Minibinder design against a Paenibacillus DUF3907 family protein

The starting design is an 81-residue minibinder that sits on a DUF3907 family protein from Paenibacillus, using two helices and the loop that leads into the first. The structures are predictions, and every verdict on binding comes from scoring their interfaces, with nothing measured.

Target sequence, possibly a single domain of the protein: MKKATTKDVIDTLTYLSKHAQKAYKEILRIIERPDFLFSNDRTLTPLEALTNYRYIHGFTRLLRKGTISLNDVTQSFIFLEAKVEEYLKNIYKDKDFKLIVYGDVGIPGFTLTVTSFYENQDDEGRYELNDLVKWFAENALYNGLHIEEGAAEEVTDESSGNMFKRYYSKIIKT

Starting binder sequence: MKRFKGYEFEVEEIAKNRFRITISNDKKEESVEAELAPIDYSEIKRLVKKVVDKDIDEDEFFEIVDEFFEYVKEEVVKAVL

Backbone model:
Amino acid sequence: MKKATTKDVIDTLTYLSKHAQKAYKEILRIIERPDFLFSNDRTLTPLEALTNYRYIHGFTRLLRKGTISLNDVTQSFIFLEAKVEEYLKNIYKDKDFKLIVYGDVGIPGFTLTVTSFYENQDDEGRYELNDLVKWFAENALYNGLHIEEGAAEEVTDESSGNMFKRYYSKIIKT
Amino acid sequence: MKRFKGYEFEVEEIAKNRFRITISNDKKEESVEAELAPIDYSEIKRLVKKVVDKDIDEDEFFEIVDEFFEYVKEEVVKAVL
Repeated sequence: MKKATTKDVIDTLTYLSKHAQKAYKEILRIIERPDFLFSNDRTLTPLEALTNYRYIHGFTRLLRKGTISLNDVTQSFIFLEAKVEEYLKNIYKDKDFKLIVYGDVGIPGFTLTVTSFYENQDDEGRYELNDLVKWFAENALYNGLHIEEGAAEEVTDESSGNMFKRYYSKIIKT
Repeated sequence: MKRFKGYEFEVEEIAKNRFRITISNDKKEESVEAELAPIDYSEIKRLVKKVVDKDIDEDEFFEIVDEFFEYVKEEVVKAVL
């Protein structure tokens, strides 16, 4: 399996996105200038998660074309994880972090965020990255947010709330 | 308060770390109350969807969602820090 390059990651993730320029900016923010906010207050990890949020739009419709493989997507997230880890280890000493990647059936993309990690906090991750990507490629429904595309759009919005989120996480120790 | 493309965005801290997040236009107003977490993109999208016209252009819809989400992040950070 070939390691992804920066160009490979940009090409893969912006190709999947309906909003290529926005996806490009989000990817560059992760690779080049994450500028994550962290506090020393362990009660503020939810604020960190919100602020450090990076949303990568667009996903499931384009995988069916076969131009981009599930492995290409997985390798792209492995690359992004490595960049986040490198960034944190270059700046921090003796601090733990949690990187989270997740999808939600009701949105057309993945979310990446990073928080401080403290002893006794739960780790939400239940999936390996390749299993996460595969699950959302097979199961996520893009609901046309302005266009009714059958029953799936409304069922997801009204009946599920957040029950269809799936998470990958990694604890990063500096 | 912020205005964007005919919509108004409001974020009000109603108690310590509890927020009322509002989007409105000249026809509708929708709010949700949330504690500091979990405010996320899916919740903001849901709120915007309740206010916009059913025939809104998809690109315009996501522009509104993105702008509102960024505004919410800015205001929550300001209120907490």

Much of the binder's hold is on a greasy stretch of target helix. From the loop, binder L36, A37 and I39 rest on target L47, P46 and L50 respectively. Along the second helix, binder F69, K73 and V76 gather around target L50, with F69 also reaching target Y53. At the end of the chain, binder V80 lies against target L44 and L47, and binder L81 against target L37 and L47.

Elsewhere, binder Y41 meets target Y53 and Y55, while binder F61 and F62 cover target L145 and P108. Binder D40 forms a salt bridge with target K165, and binder S42 and E58 hydrogen bond to target D104 and Y142 respectively.

1. The first variant combines A to L at position 37 with D to E at position 40, and the calculation disfavors it. Both loop residues keep their partners: the leucine lies on target P46, and the glutamate pairs with target K165. Nearby, binder S42 loses its hydrogen bond to target D104. The longer side chains find nothing new and may nudge the loop out of place, though their effects cannot be separated.

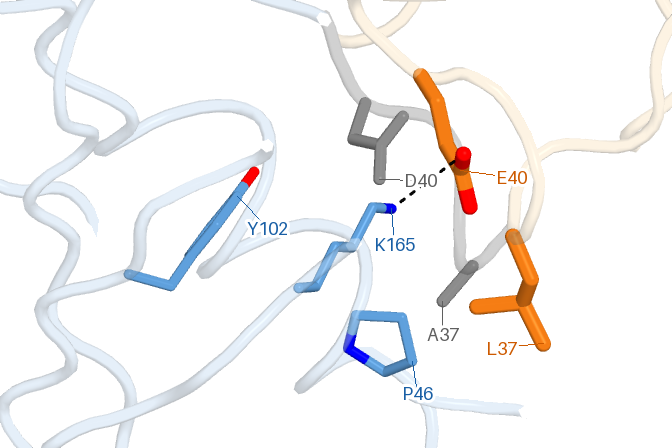
Binder A37L and D40E with target P46, Y102 and K165, with old side chains in gray, new ones in orange and target residues in blue. The close-ups each come from a single predicted structure, whose polar contacts are dashed; only those that persist from model to model count as bonds in the text.

2. F to V at position 69, in the second helix, is disfavored. The phenylalanine spans target L50 and Y53, whereas the valine variant cannot be placed on the target with confidence. Valine is short, branched near the backbone and a poor helix former, so it probably fails to fill the space the ring leaves.

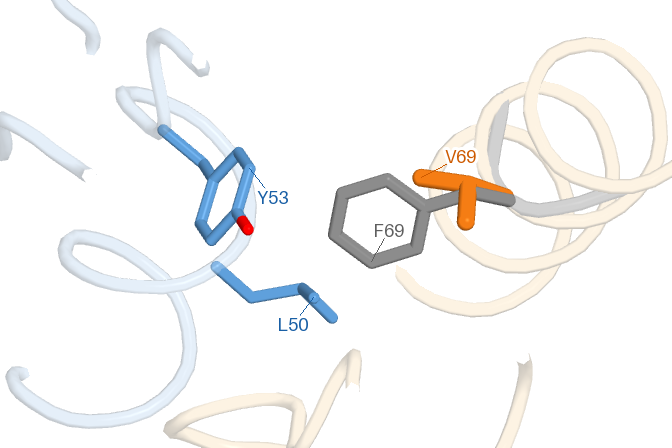
Binder F69V laid onto the earlier design's pose, beside target L50 and Y53.

3. L to H at position 36 and K to R at position 73 are together strongly disfavored. Beforehand, the loop leucine covers target L47 and the helical lysine leans on target L50. Afterward, the binder has no dependable placement. A polar ring is a plausible mismatch for a leucine surface, but the bulkier head of arginine could also be responsible.

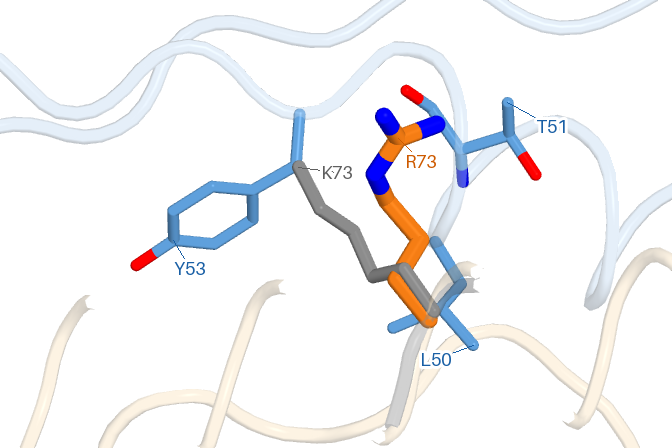
Binder K73R laid onto the earlier design's pose, near target L50, T51 and Y53.

4. With K to T at position 54, E to N at position 58 and V to L at position 76, the variant is disfavored by the calculation. The original K54, in the loop between the binder's helices, only grazes target H146. In the second helix, E58 hydrogen bonds to target Y142 and V76 rests on target L50. The new pose is too uncertain to show whether the shorter polar groups or the larger leucine matter more.

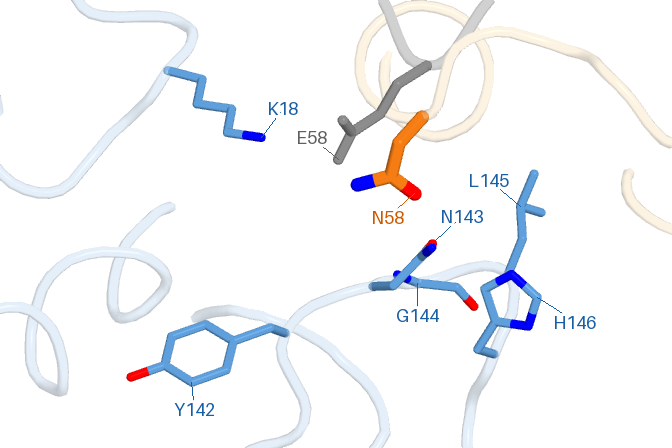
Binder E58N with target K18, Y142, N143, G144, L145 and H146.

5. The calculation strongly disfavors V to L at position 77 paired with L to A at position 81. Binder V77, late in the second helix, just brushes target L47 and T51, while the terminal L81 sits on target L37 and L47. No reliable pose emerges for the variant. Trimming the terminal leucine likely costs hydrophobic contact, and the larger residue at 77 may add crowding.

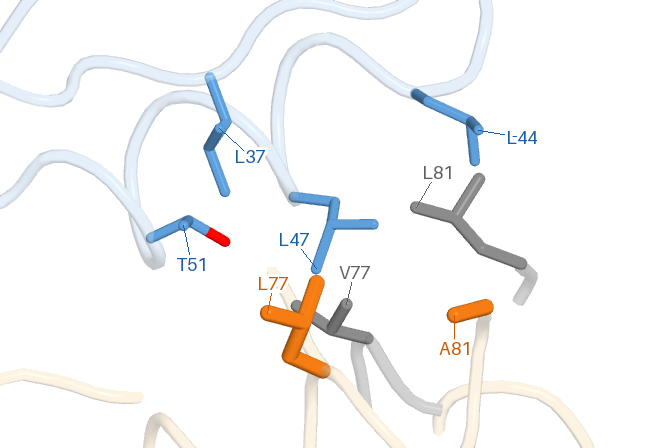
Binder V77L and L81A with target L37, L44, L47 and T51.

6. P to K at position 38 is favored, and this variant becomes the best design so far. Neither residue has a lasting contact with the target, so contacts do not explain the gain. Removing proline may let the loop settle differently, or the added positive charge may act at a distance.

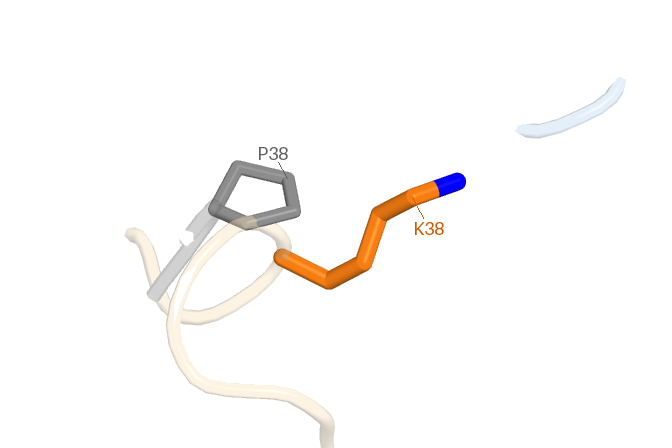
Binder P38K, with no target residue close enough to draw.

7. Applied to that design, L to K at position 36 and F to K at position 69 are heavily disfavored. Binder L36 covers target P46 and L47, but its replacement hardly reaches L47. The lysine at 69 keeps target L50 and gives up target Y53. The binder shifts, and its K45 gains a salt bridge to target D104 while its F62 leaves target P108. The new polar contacts apparently cannot compensate for putting charges on a hydrophobic surface.

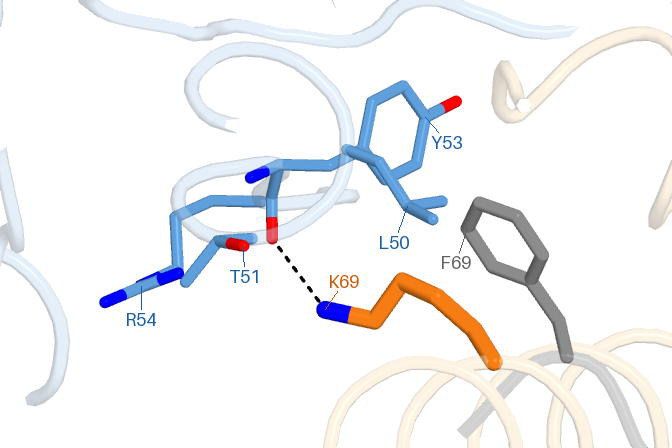
Binder F69K with target L50, T51, Y53 and R54.

8. A to W at position 37 is disfavored by the calculation. Tryptophan lies on target P46 just as alanine does, while binder Y41 loses contact with target I107 and binder K45 with target G106. As with the earlier leucine, extra bulk at this loop position brings no new partner, and it may disturb the neighboring first helix.

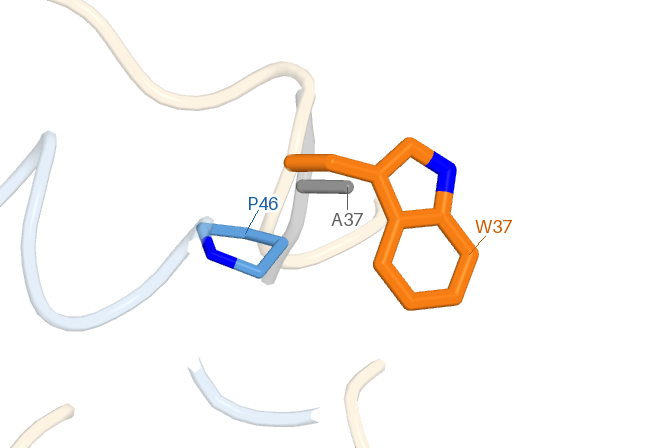
Binder A37W against target P46.

9. The calculation also disfavors L to E at position 81. The leucine packs against target L37 and L47, but the glutamate makes no consistent contact. A carboxylate at the end of a chain can easily turn toward water, which would leave those target leucines uncovered.

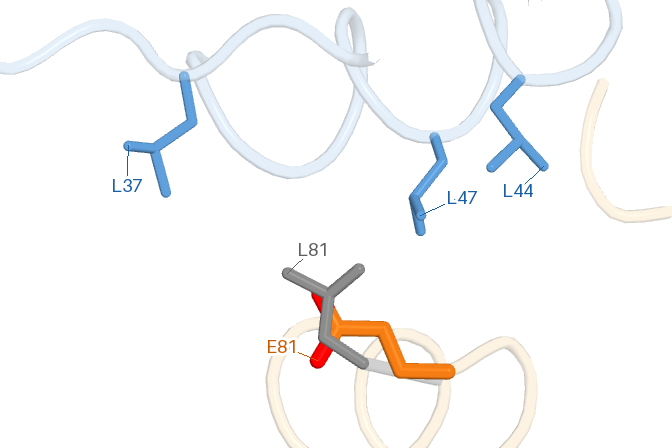
Binder L81E with target L37, L44 and L47.

10. E to K at position 30, together with V to Q at position 77, is favored, and both substitutions are carried forward. Position 30 lies in a binder strand and stays clear of the target. At 77, simple packing on target T51 becomes a hydrogen bond, a natural match between an amide and a hydroxyl. Binder Y41 also gains a hydrogen bond to target H57, while binder K45 leaves target G106. The glutamine offers the more visible explanation, but the charge reversal may contribute.

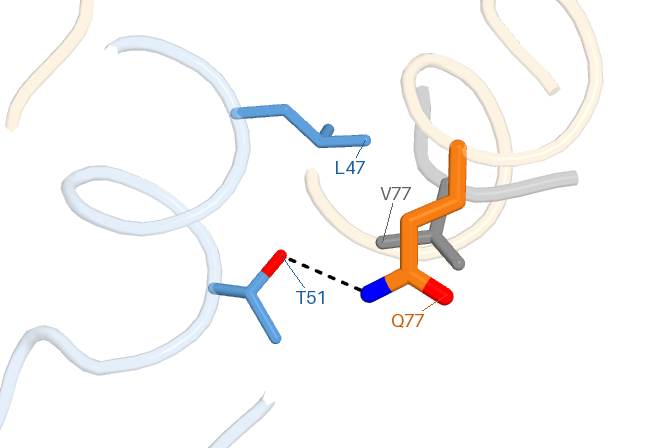
Binder V77Q with target L47 and T51.

11. A variant with L to A at position 36 and F to Y at position 69 is strongly disfavored. The original residues cover target P46 and L47, and target L50 and Y53, respectively. With both replaced, the prediction settles on no trustworthy pose. Alanine removes most of a hydrophobic side chain and tyrosine adds a hydroxyl that may be hard to bury, so either could be at fault.

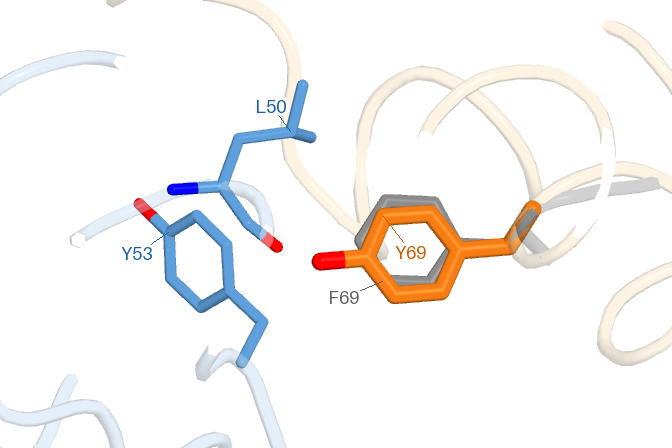
Binder F69Y laid onto the earlier design's pose, beside target L50 and Y53.

12. The calculation favors K to F at position 49, F to M at position 69 and V to I at position 80, and all three enter the best design so far. In the first helix, a lysine with no regular partner becomes a ring lying on target I107, P108 and L145. Methionine at 69 keeps target Y53 but not L50, and isoleucine at 80 stays on target L47. The pose shifts, with binder Y41 trading target Y55 and H57 for hydrogen bonds to the backbone of target A49 and L50, and binder A37 leaving target P46. The newly covered hydrophobic patch is a likely source of the gain, although no substitution is isolated.

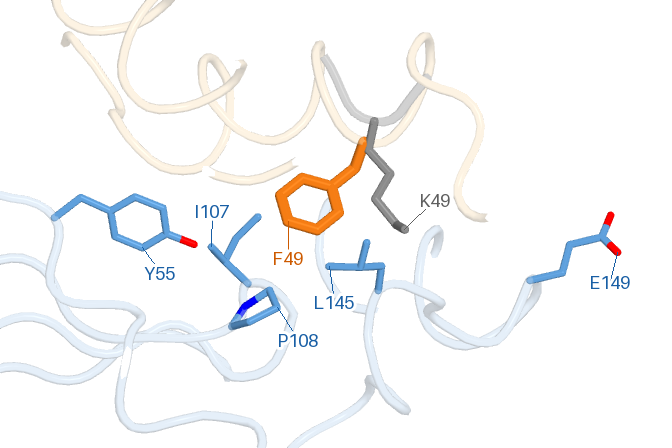
Binder K49F with target Y55, I107, P108, L145 and E149.

13. Made alone, L to A at position 81 is disfavored. The leucine rests on target L47, and the alanine has no steady hold on the target. Together with the glutamate variant, this suggests that the position needs a side chain that is both nonpolar and long enough to reach.

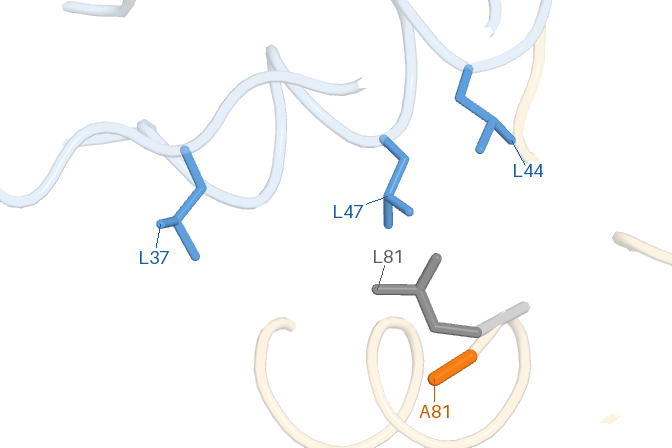
Binder L81A with target L37, L44 and L47.

14. R to S at position 46, F to T at position 62 and D to W at position 66 are disfavored by a wide margin. In the first helix, binder R46 forms a salt bridge with target D104 and packs on target I107 and T156, albeit near the like charge of target K165. Serine merely skims target V155 and T156. In the second helix, binder F62 covers target Y55, H57, P108 and L145, of which threonine retains only H57. Tryptophan at 66 packs on target Y55 and H57 but forfeits the aspartate's hydrogen bond to H57. The binder moves and its D40 parts from target K165, so the new ring seems a poor exchange for the combined losses.

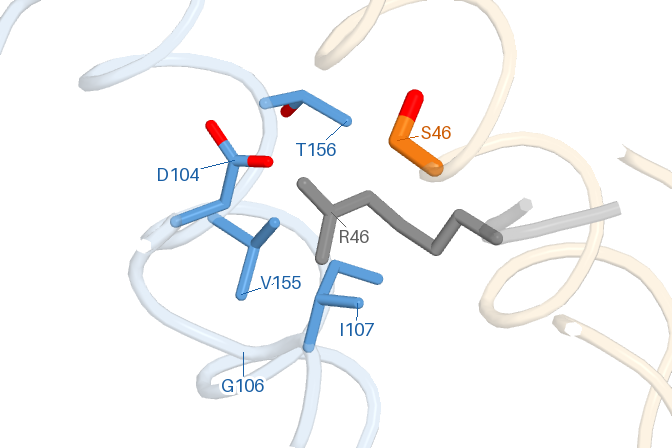
Binder R46S with target D104, G106, I107, V155 and T156.

15. E to K at position 74 and E to K at position 75 are favored by the calculation, and the pair is kept. Neither second-helix position holds a contact with the target before or after. Elsewhere, binder A37 returns to target P46, binder D40 packs on target Y102, and binder Y41 exchanges its backbone hydrogen bonds for target Y55. The contacts leave the cause unclear, though a change in overall charge is one possibility.

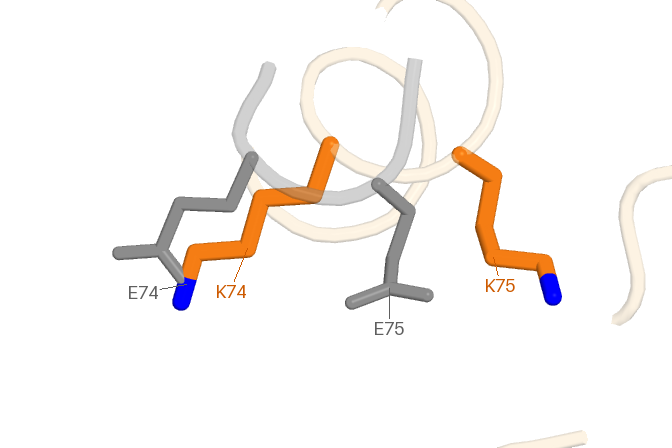
Binder E74K and E75K, with no target residue close enough to draw.

16. The combination of E to Q at position 43 and Q to A at position 77 is disfavored. Binder E43, in the first helix, has only a glancing contact with target K165, which glutamine loses. Alanine at 77 cannot hydrogen bond to target T51 and scarcely touches target L47. Binder I39 and K73 gain packing on target L50, and binder F49 on target I147, while binder K45 leaves target Y55. The result fits a useful role for Q77, but the lost charge at 43 could matter too.

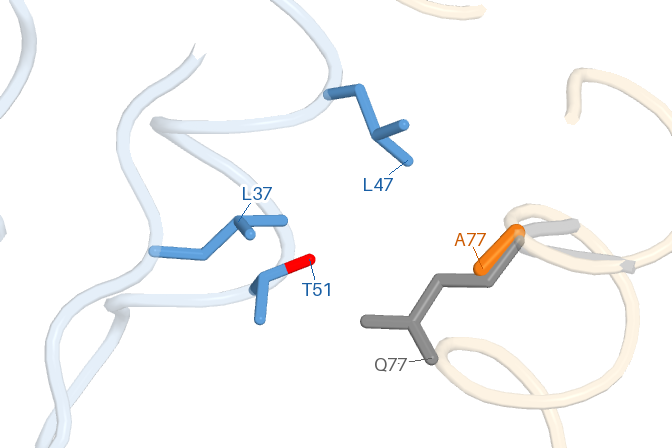
Binder Q77A with target L37, L47 and T51.

17. The calculation strongly disfavors S to M at position 42 with K to E at position 73. The serine, early in the first helix, hydrogen bonds to target D104, whereas methionine can only pack against D104 and Y102. Glutamate at 73 keeps the lysine's contact with target T51 and adds target L50. Binder Y41 moves from target Y55 toward A49 and L50, and binder A37 and D40 lose target P46 and Y102. A greasy group beside an aspartate and a carboxylate beside a leucine are both plausible costs.

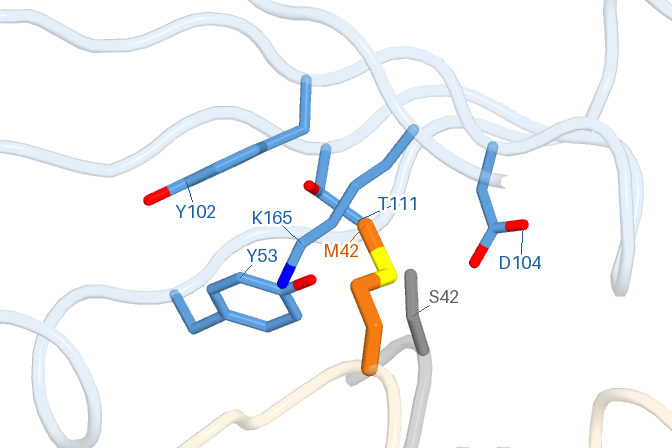
Binder S42M with target Y53, Y102, D104, T111 and K165.

The overall best is variant 15, which the calculation strongly favors over the start and models with a confident interface. It carries the substitutions that give K30, K38, F49, M69, K74, K75, Q77 and I80.

Final binder sequence: MKRFKGYEFEVEEIAKNRFRITISNDKKEKSVEAELAKIDYSEIKRLVFKVVDKDIDEDEFFEIVDEFMEYVKKKVQKAIL

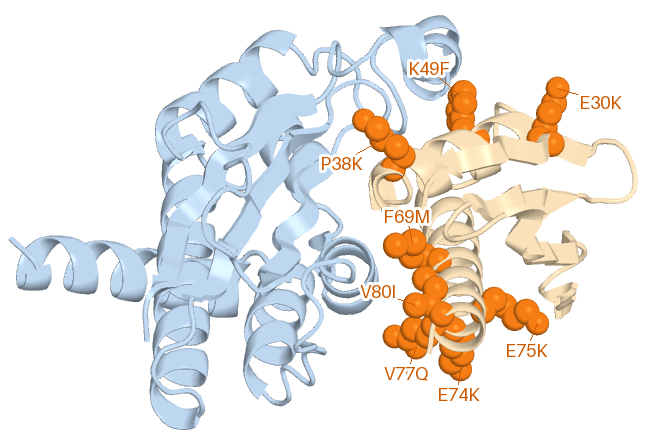
The whole final complex, with the target in pale blue, the binder in pale orange and side chains that differ from the start as orange spheres.

The predictions favor hydrophobic cover over the target's P46, L47 and L50, supplied by binder L36, A37, M69, V76, I80 and L81. Position 37 does best small, and 81 does better with leucine than with alanine or glutamate. Position 69, facing target L50 and Y53, appears to need a long nonpolar side chain such as phenylalanine or methionine. Every variant replacing L36 fares much worse, though each includes another substitution. A second surface, formed by target Y55, H57, I107 and L145, is met by the aromatic binder residues Y41, F49, F61 and F62.

Around these patches, the favored design matches the target's polar groups. Binder S42, K45 and R46 engage target D104, and binder D40 pairs with target K165. Binder K50 pairs with target E153, and binder E58 and D59 with target R61. Binder D66, E70 and Q77 hydrogen bond to target H57, Y53 and T51 respectively. Lysines at binder positions 30, 38, 74 and 75 accompany predicted gains without steady contacts of their own. The predictions argue against shrinking the hydrophobic anchors or making them charged, adding bulk at 37, and giving up the polar partners of target D104 and T51, although that last point rests on combined substitutions.